# Designing a minibinder against TsaE

Our target was the tRNA threonylcarbamoyladenosine biosynthesis protein TsaE from a gammaproteobacterium.

Target sequence: MAEQVKHAFFLADEEDTLAIGRAYAQCLKAPLVIFLEGDLGAGKTTFVRGVLQGLGASDIVVSPTYTLVEEYSTDDFVIHHLDLYRLTKPQDLEGLGFRDRVGQESVVFIEWPERAQSHLPEPDHRIQLSYRDEGRTLLIFSEGNSELDIVLR

Starting minibinder: PPRYFHFSFDLFGEENFQRLVEFAQEHPDPFFEFLRDLYGDEDGEVSFEEIEEAVRKAFDDEDLAEELIEILREALQ

This is the structural model for those sequences.
């Protein structure tokens, strides 16, 4: 089944990115692997913060840029948030316990997946974020078993 | 409230949605300029005439403006 853009959002600021993350959170069901793609400052971590807000984990915002992995428990599943920006070799992914984090009760967000793409499973959703002088774009691609019905309003 | 525009595959249909996304990716600067004119309308009422005006203001190339207007006209029916 071909990967298709399912949602396109054209945003004014960071609060909009948070709001989309909160709405996306309401559609989540484990298991999922989600790639977050985009340049530095495009809003990848902000989007995950919005997701965590939507799941009631609201006040803990920890960027995994230096730790490479952060984990959050929710009522229904565990959120793993990986940032592979500082990953030097794809093989080092195994040292983060990646295979143990991908499972039936887990939702895994991966920033900078291109740093280890040959060592990662195919994502259920790809989210591409960009930041331009005029505004921000967030595109959600999905295929296969992923149904995503984002309702904002 | 957040100020954003949301376009979805399910709402617009596959053909119209793909045309819109491709157009926006090909002409990003004037496309965002068009959206900026529409940001901040808190009553939520944006007529198609207002959309047309915003597009024509953002796009110097009249052919590009007409292309976007037609995509939006077909998608919003």
């Amino acid at each position: 089944m071909a990967e298709q853009v399912k949602h396109a959002f054209f945003l004014a600021d960071e609060e909009d990115t948070l709001a989309i993350g909160r709405a996306y959170a309401q559609c989540l069901k484990a298991p999922l692997v989600i790639f977050l793609e985009g340049d530095l400052g495009a809003g990848k971590t902000t989007f995950v913060r919005g997701v965590l807000q939507g799941l009631g984990a609201s006040d803990i915002v920890v960027s995994p840029t230096y730790t490479l992995v952060e984990e959050y428990s929710t009522d229904d599943f565990v959120i793993h948030h990986l940032d592979l920006y500082r990953l030097t070799k794809p093989q080092d992914l195994e040292g983060l316990g990646f295979r143990d984090r991908v499972g039936q009760e887990s939702v895994v967000f991966i920033e900078w997946p291109e740093r280890a793409q040959s060592h990662l499973p195919e994502p259920d959703h790809r989210i591409q974020l960009s930041y331009r002088d005029e505004g921000r774009t967030l595109l959600i691609f999905s295929e296969g078993n992923s149904e995503l019905d984002i309702v904002l309003r | 409230p957040p100020r954003y525009f949301h376009f979805s595959f399910d709402l617009f249909g596959e053909e119209n949605f793909q045309r819109l996304v491709e157009f926006a990716q090909e002409h990003p600067d004037p496309f965002f300029e068009f959206l900026r004119d529409l940001y901040g309308d808190e009553d939520g009422e944006v007529s198609f005439e207002e959309i047309e005006e915003a597009v024509r203001k953002a796009f110097d190339d009249e052919d590009l403006a007409e292309e976007l207007i037609e995509i939006l006209r077909e998608a919003l029916q």

All the structures and effects that follow were predicted by computer, and none was measured in an experiment.

## Round 1: H6M and P28E

We began with H6M in the binder's first strand and P28E in its second helix, a pair predicted to impair binding. Neither the starting design nor the variant settled convincingly on the target, so no contacts could explain the difference. The starting design remained the parent sequence.

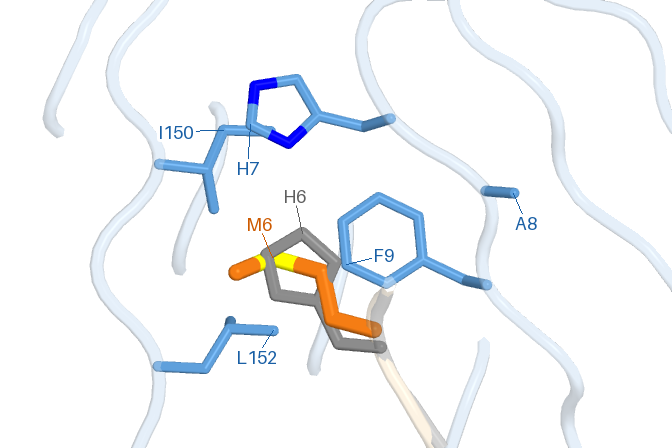
H6M near target H7, F9 and L152, with the old side chain in gray, the new one in orange and target residues in blue. These views use one predicted model apiece and draw its polar contacts as dashes; only those that persist from model to model count as bonds in the text.

## Round 2: E14N and F17H

E14N and F17H, both in the first helix, made the design less likely to bind, by the model. They removed a negative charge and made a hydrophobic ring polar, but again we had no reliable complex to interpret. Both were dropped.

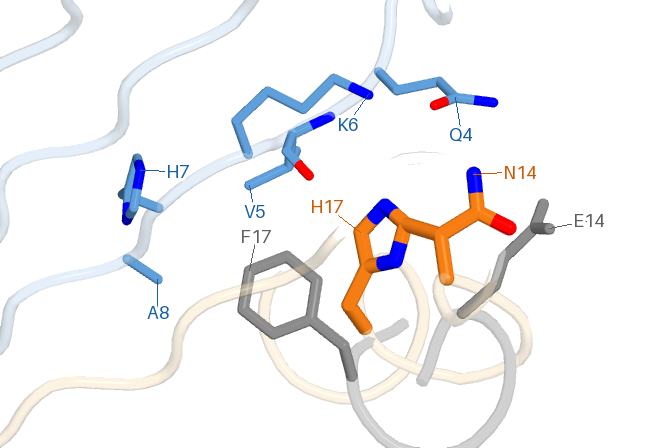
E14N and F17H beside target residues Q4 through A8.

## Round 3: F9Q and P28F

F9Q, in a loop, and P28F, in the second helix, were predicted to improve binding greatly. Now we had a defined interface. The binder's Q9 hydrogen-bonded to target Q4, K6 and the backbone of V5, and paired backbone to backbone with K6. Its F28 lay against target R132, G135 and T137.

Glutamine offers an amide that can both donate and accept hydrogen bonds, while phenylalanine offers a broad face for packing. Either or both could have driven the gain. This became the parent sequence.

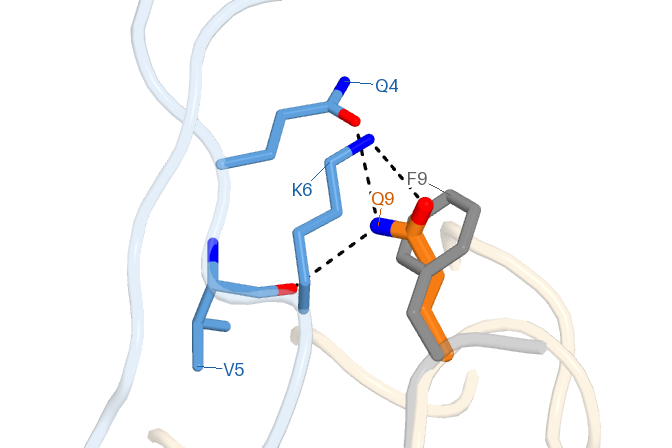
F9Q with target Q4, V5 and K6.

## Round 4: E14Q and L35Y

With E14Q in the first helix and L35Y in the second, the complex was predicted to be strongly destabilized. The binder's E14 had hydrogen-bonded to target Q4, and its L35 had rested on target F10. The variant had no dependable placement. Perhaps tyrosine was too bulky beside F10, though we could not separate the edits. We kept neither.

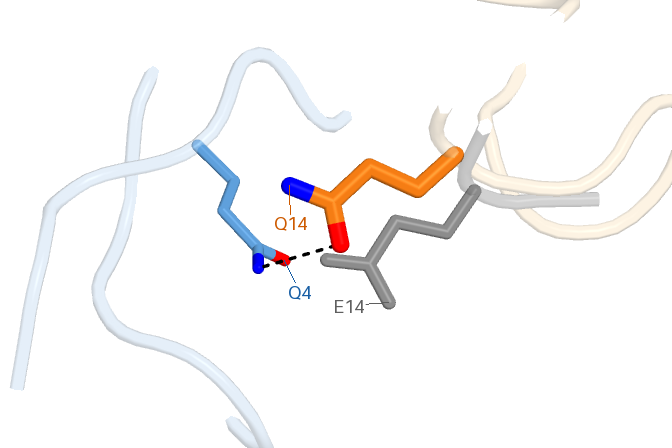
E14Q next to target Q4.

## Round 5: R3Q and F17Y

R3Q, in the N-terminal loop, together with F17Y left the design far less likely to bind, by the model. The binder's R3 had made a backbone hydrogen bond to target D16, and its F17 had covered target V5 through A8. The model could no longer place the binder with confidence. An added hydroxyl may have suited that patch poorly, and the parent sequence stood.

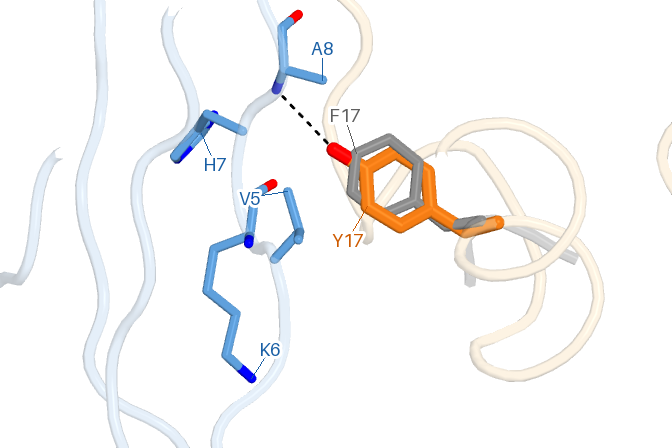
F17Y alongside target V5, K6, H7 and A8.

## Round 6: H6Y, F17V and F28Y

The combination of H6Y, F17V and F28Y was predicted to impair binding. At binder position 6, tyrosine kept the hydrogen bond to target H7 but lost L152. At 17, the small valine reached only target V5. At 28, tyrosine gained a hydrogen bond to the backbone of target G135 but lost T137.

New polar contacts appeared too, including a salt bridge from binder R3 to target D13. They apparently did not make up for the lost packing, and the edits were discarded.

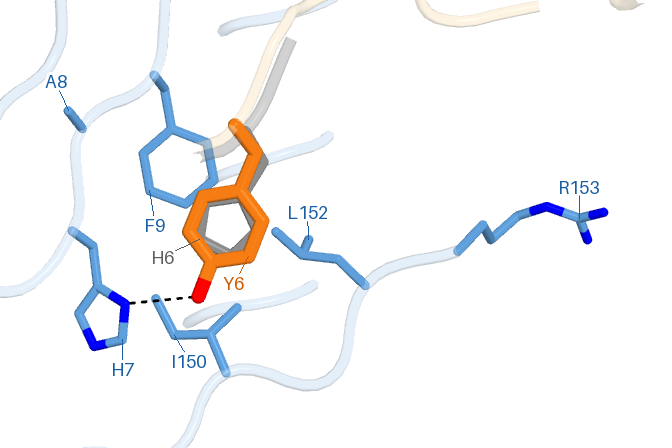
H6Y among target H7, F9, I150 and L152.

## Round 7: F5M and F17L

F5M, in the first strand, and F17L left predicted binding essentially unchanged. Binder position 5 still paired with target F10 through the backbone, which methionine can do just as phenylalanine does. The binder's L17 touched target V5 and K6 but gave up H7 and A8. A fairly large hydrophobic side chain seemed adequate there, but we stayed with the parent sequence.

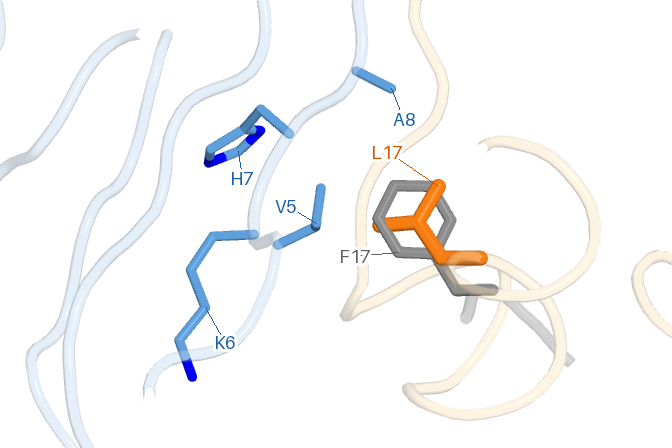
F17L facing target residues V5 through A8.

## Round 8: F7L and F32M

Next came F7L in the first strand and F32M in the second helix, which were predicted to stabilize the complex. The binder's L7 preserved both the backbone pairing with target A8 and the packing on F10. Its M32 kept target F10 but let go of L11, E134 and G135. Elsewhere, binder Q18 gained contacts with target Q4 and V5, while other contacts were lost.

The contacts alone did not explain the gain, although two more flexible side chains may have fitted better around target F10. Both edits were carried forward.

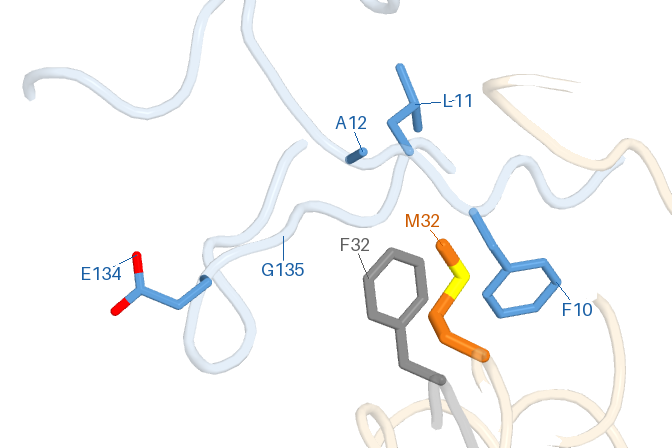
F32M with target F10, L11, E134 and G135.

## Round 9: F17Y and A24Q

By the model, F17Y with A24Q, also in the first helix, was much less likely to bind. The binder's F17 had been touching target V5, and its A24 had sat against target F10. No trustworthy complex emerged. A long polar glutamine may have crowded a spot that suited a methyl group, but F17Y was also a suspect. Neither was retained.

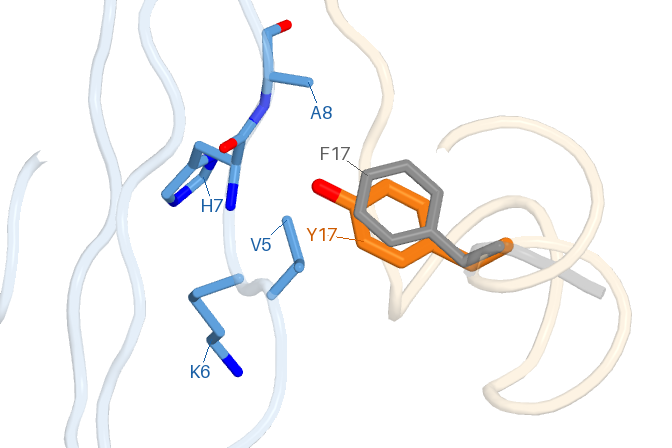
F17Y near target V5, K6, H7 and A8.

## Round 10: F17Y and Q25S

Pairing F17Y with Q25S, further along the first helix, was predicted to impair binding. Here the binder's Y17 packed on target V5 and K6 and hydrogen-bonded to the backbone of A8. Its Q25, however, had lain against target R132 and T137 and hydrogen-bonded to T137, and S25 only grazed them. Serine was probably too short. Binder L35 also lost target F10, and we set the variant aside.

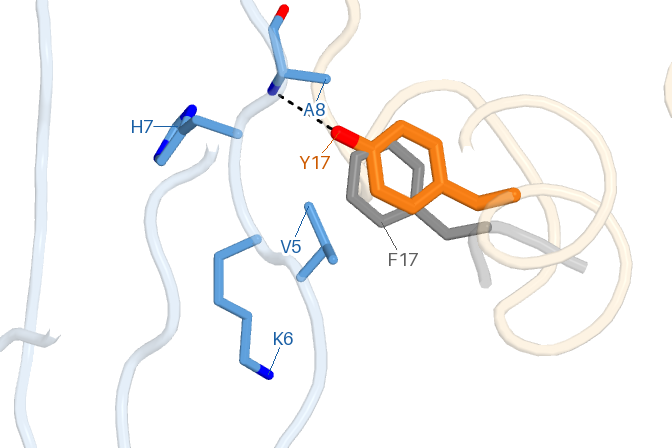
F17Y beside the target stretch from V5 to A8.

## Round 11: Q18M and Q25E

Q18M and Q25E, both in the first helix, were predicted to destabilize the complex severely. The binder's M18 still touched target V5 but lost Q4 and, lacking an amide, the hydrogen bond to the V5 backbone. Its E25 made a backbone hydrogen bond to target R132 and packed on T137, without glutamine's hydrogen bond to that threonine. The lost polar contacts may have been costly. The parent sequence stayed.

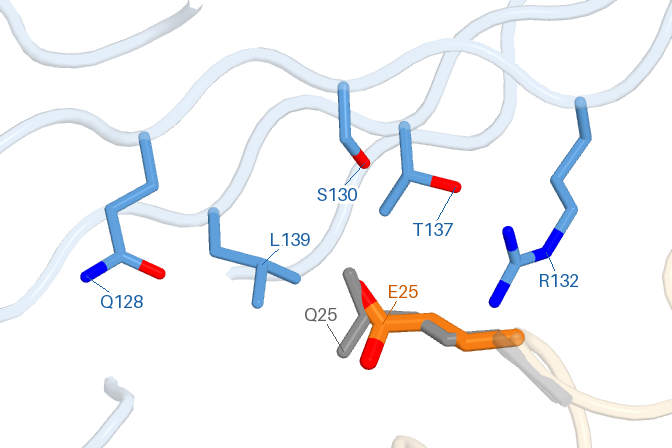
Q25E near target S130, R132, T137 and L139.

## Round 12: Y4K, L7T and E14D

Y4K in the N-terminal loop, L7T and E14D together were predicted to impair binding heavily. The binder's Y4 had packed on target L11, D16, I20 and L152, and its L7 on target F10, while its E14 only brushed target Q4. The variant found no convincing position. Putting charged or polar side chains on two largely hydrophobic patches was the likely problem, and all three edits were rejected.

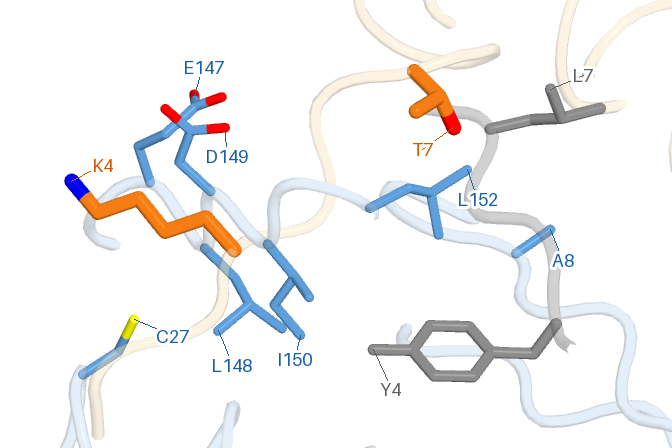
Y4K and L7T laid onto the parent sequence's pose, with target A8, I150 and L152 among the residues drawn.

## Round 13: F5L and Q18K

The model made the design far less likely to bind with F5L and Q18K. The binder's L5 kept the backbone pairing with target F10. Its K18 scarcely reached target V5, losing glutamine's hydrogen bond and its packing on Q4. Binder Y4 also traded target L152 for A19. A second poor result on replacing Q18 suggested that its amide mattered, though neither test isolated it. We kept the parent sequence.

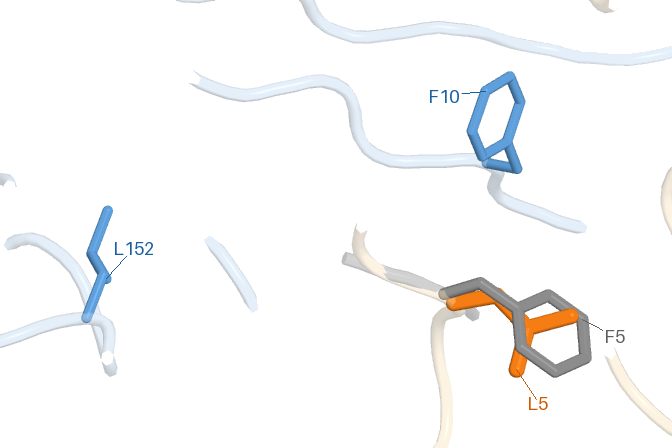
F5L with target F10 and L152.

## Round 14: Q25E and L72Y

Q25E, this time with L72Y in the fourth helix, was predicted to improve binding. The binder's E25 kept the hydrogen bond to target T137 and added a salt bridge to R132, a natural partner for a carboxylate. Binder position 72 had no lasting target contact before or after.

The salt bridge was a plausible cause, but it had not formed in round 11, so glutamate's value seemed to depend on its accompanying edit. This pair entered the parent sequence.

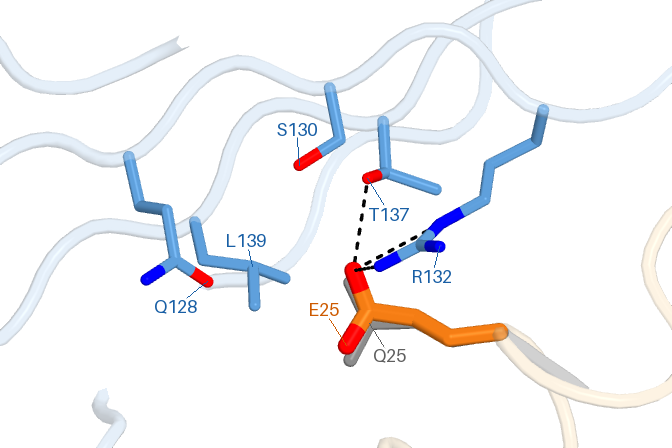
Q25E with target R132 and T137, and nearby Q128, S130 and L139.

## Round 15: R3H and F17D

A large predicted destabilization followed R3H and F17D. In the parent sequence, binder R3 formed a salt bridge with target D13, and binder F17 packed on target V5, K6 and H7. The variant could not be placed reliably. Histidine is shorter than arginine and usually neutral, and aspartate is costly to bury, so either could have hurt. Both were dropped.

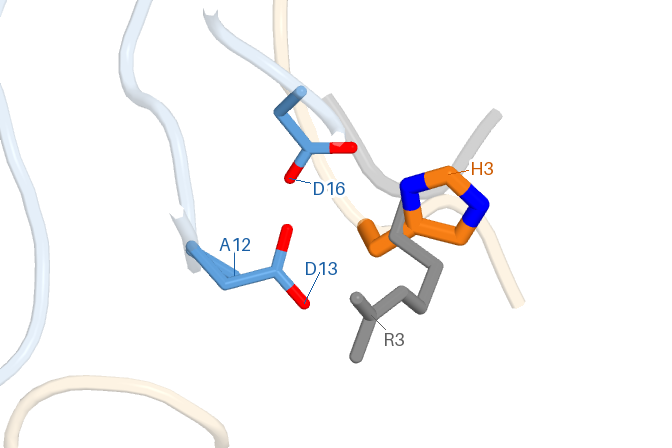
R3H near target A12, D13 and D16.

## Round 16: P1S, D10E and E14P

P1S and D10E, both in loops, along with E14P made the design more likely to bind, by the model. Binder position 1 stayed clear of the target. Its D10 had formed a salt bridge with target R153, which E10 did not maintain, and its P14 gave up the hydrogen bond to target Q4.

These lost contacts could not explain an improvement. Proline might have steadied the start of the first helix, but that was only a guess. All three edits were carried forward.

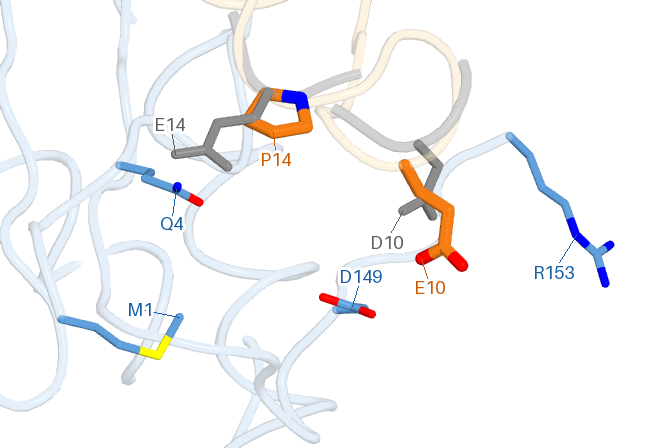
E14P and D10E with target M1, Q4, D149 and R153.

## Round 17: N16L and D63E

N16L in the first helix and D63E in the fourth made no appreciable difference to predicted binding. Neither position held a steady contact with the target, before or after, which probably explained the indifference. The parent sequence was retained.

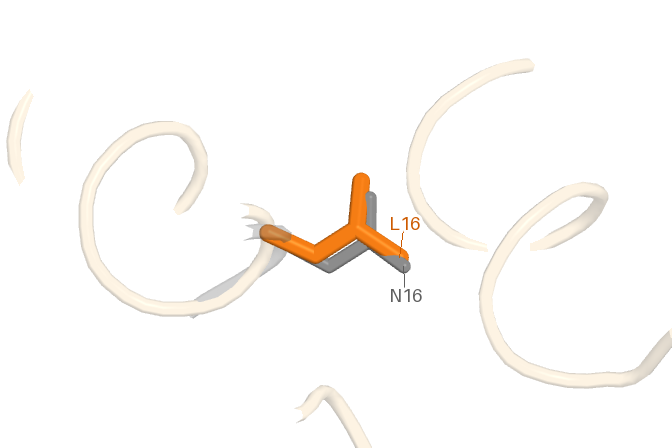
N16L, with no target residue close enough to be drawn.

## Round 18: D29R and V46P

With D29R in the second helix and V46P in a loop away from the interface, the complex was predicted to be about as stable as before. The binder's D29 had sat against the like-charged target D133 and E134 while hydrogen-bonding to the E134 backbone. Arginine removed the repulsion but hardly touched either residue, and binder F28 lost target F10. Gains and losses may have cancelled, and we adopted neither edit.

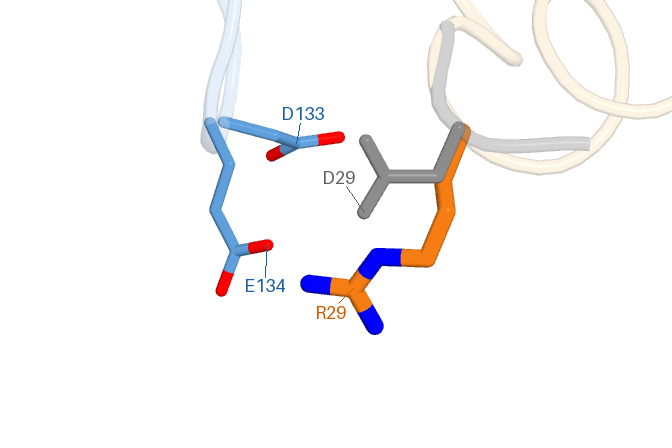
D29R beside target D133 and E134.

## Round 19: F5V and F17W

F5V and F17W were predicted to impair binding sharply. The binder's V5 kept the backbone pairing with target F10. Its W17 hydrogen-bonded to the backbone of target V5 but lost K6, and binder Q9 lost its own bond to that backbone. Packing also disappeared between binder V21 and target L139, and between binder E25 and target R132.

The larger ring may have displaced the helix, a cost that a new salt bridge from binder R36 to target E134 apparently did not repay. The edits were discarded.

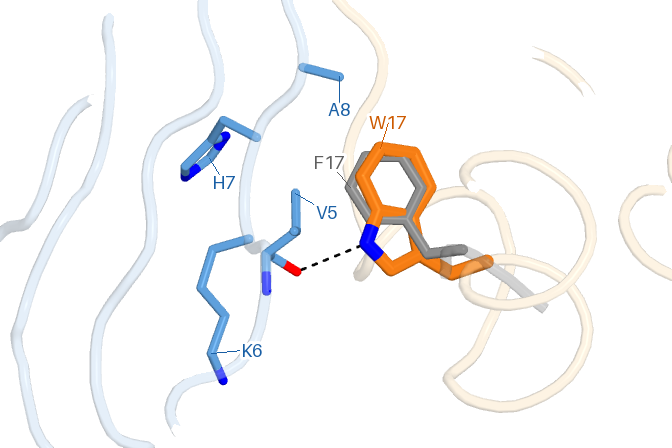
F17W against target V5, K6, H7 and A8.

## What the predictions favor

The best design came from round 16 and carried P1S, F7L, F9Q, D10E, E14P, Q25E, P28F, F32M and L72Y. It had a confidently modelled interface and was predicted to bind far better than the start.

Final minibinder: SPRYFHLSQELFGPENFQRLVEFAEEHFDPFMEFLRDLYGDEDGEVSFEEIEEAVRKAFDDEDLAEELIEIYREALQ

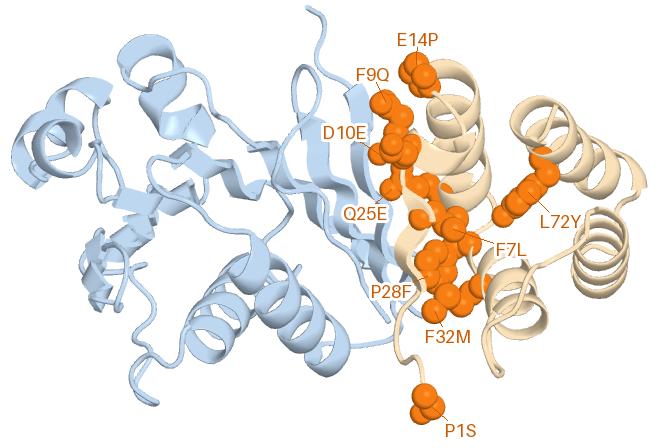
The whole final complex, with the target in pale blue, the binder in pale orange and side chains that differ from the start as orange spheres.

The predictions favored a binder that paired with the target's N-terminal strand, through the backbones of binder F5, L7 and Q9 against target F10, A8 and K6. The amide of binder Q9 and the ring of binder H6 added hydrogen bonds along that strand.

They also favored a hydrophobic cradle for target F10, built from binder L7, A24, F28, F31, M32 and L35. On either side, binder Y4 covered the patch around target L11 and I20, and binder F28 lay across target R132 and G135 through T137. Binder position 17 did best with phenylalanine or leucine, position 18 with glutamine, and position 25 with a polar side chain long enough to reach target T137, preferably a glutamate able to pair with R132.

Because edits always came in groups, the warnings were tentative. The predictions disfavored small, polar or oversized residues at binder position 17, polar replacements at 4 and 7, extra bulk at 24 and 35, and the loss of arginine at 3 or glutamine at 18. A new hydrogen bond or salt bridge was generally a poor trade for the packing that held the interface together.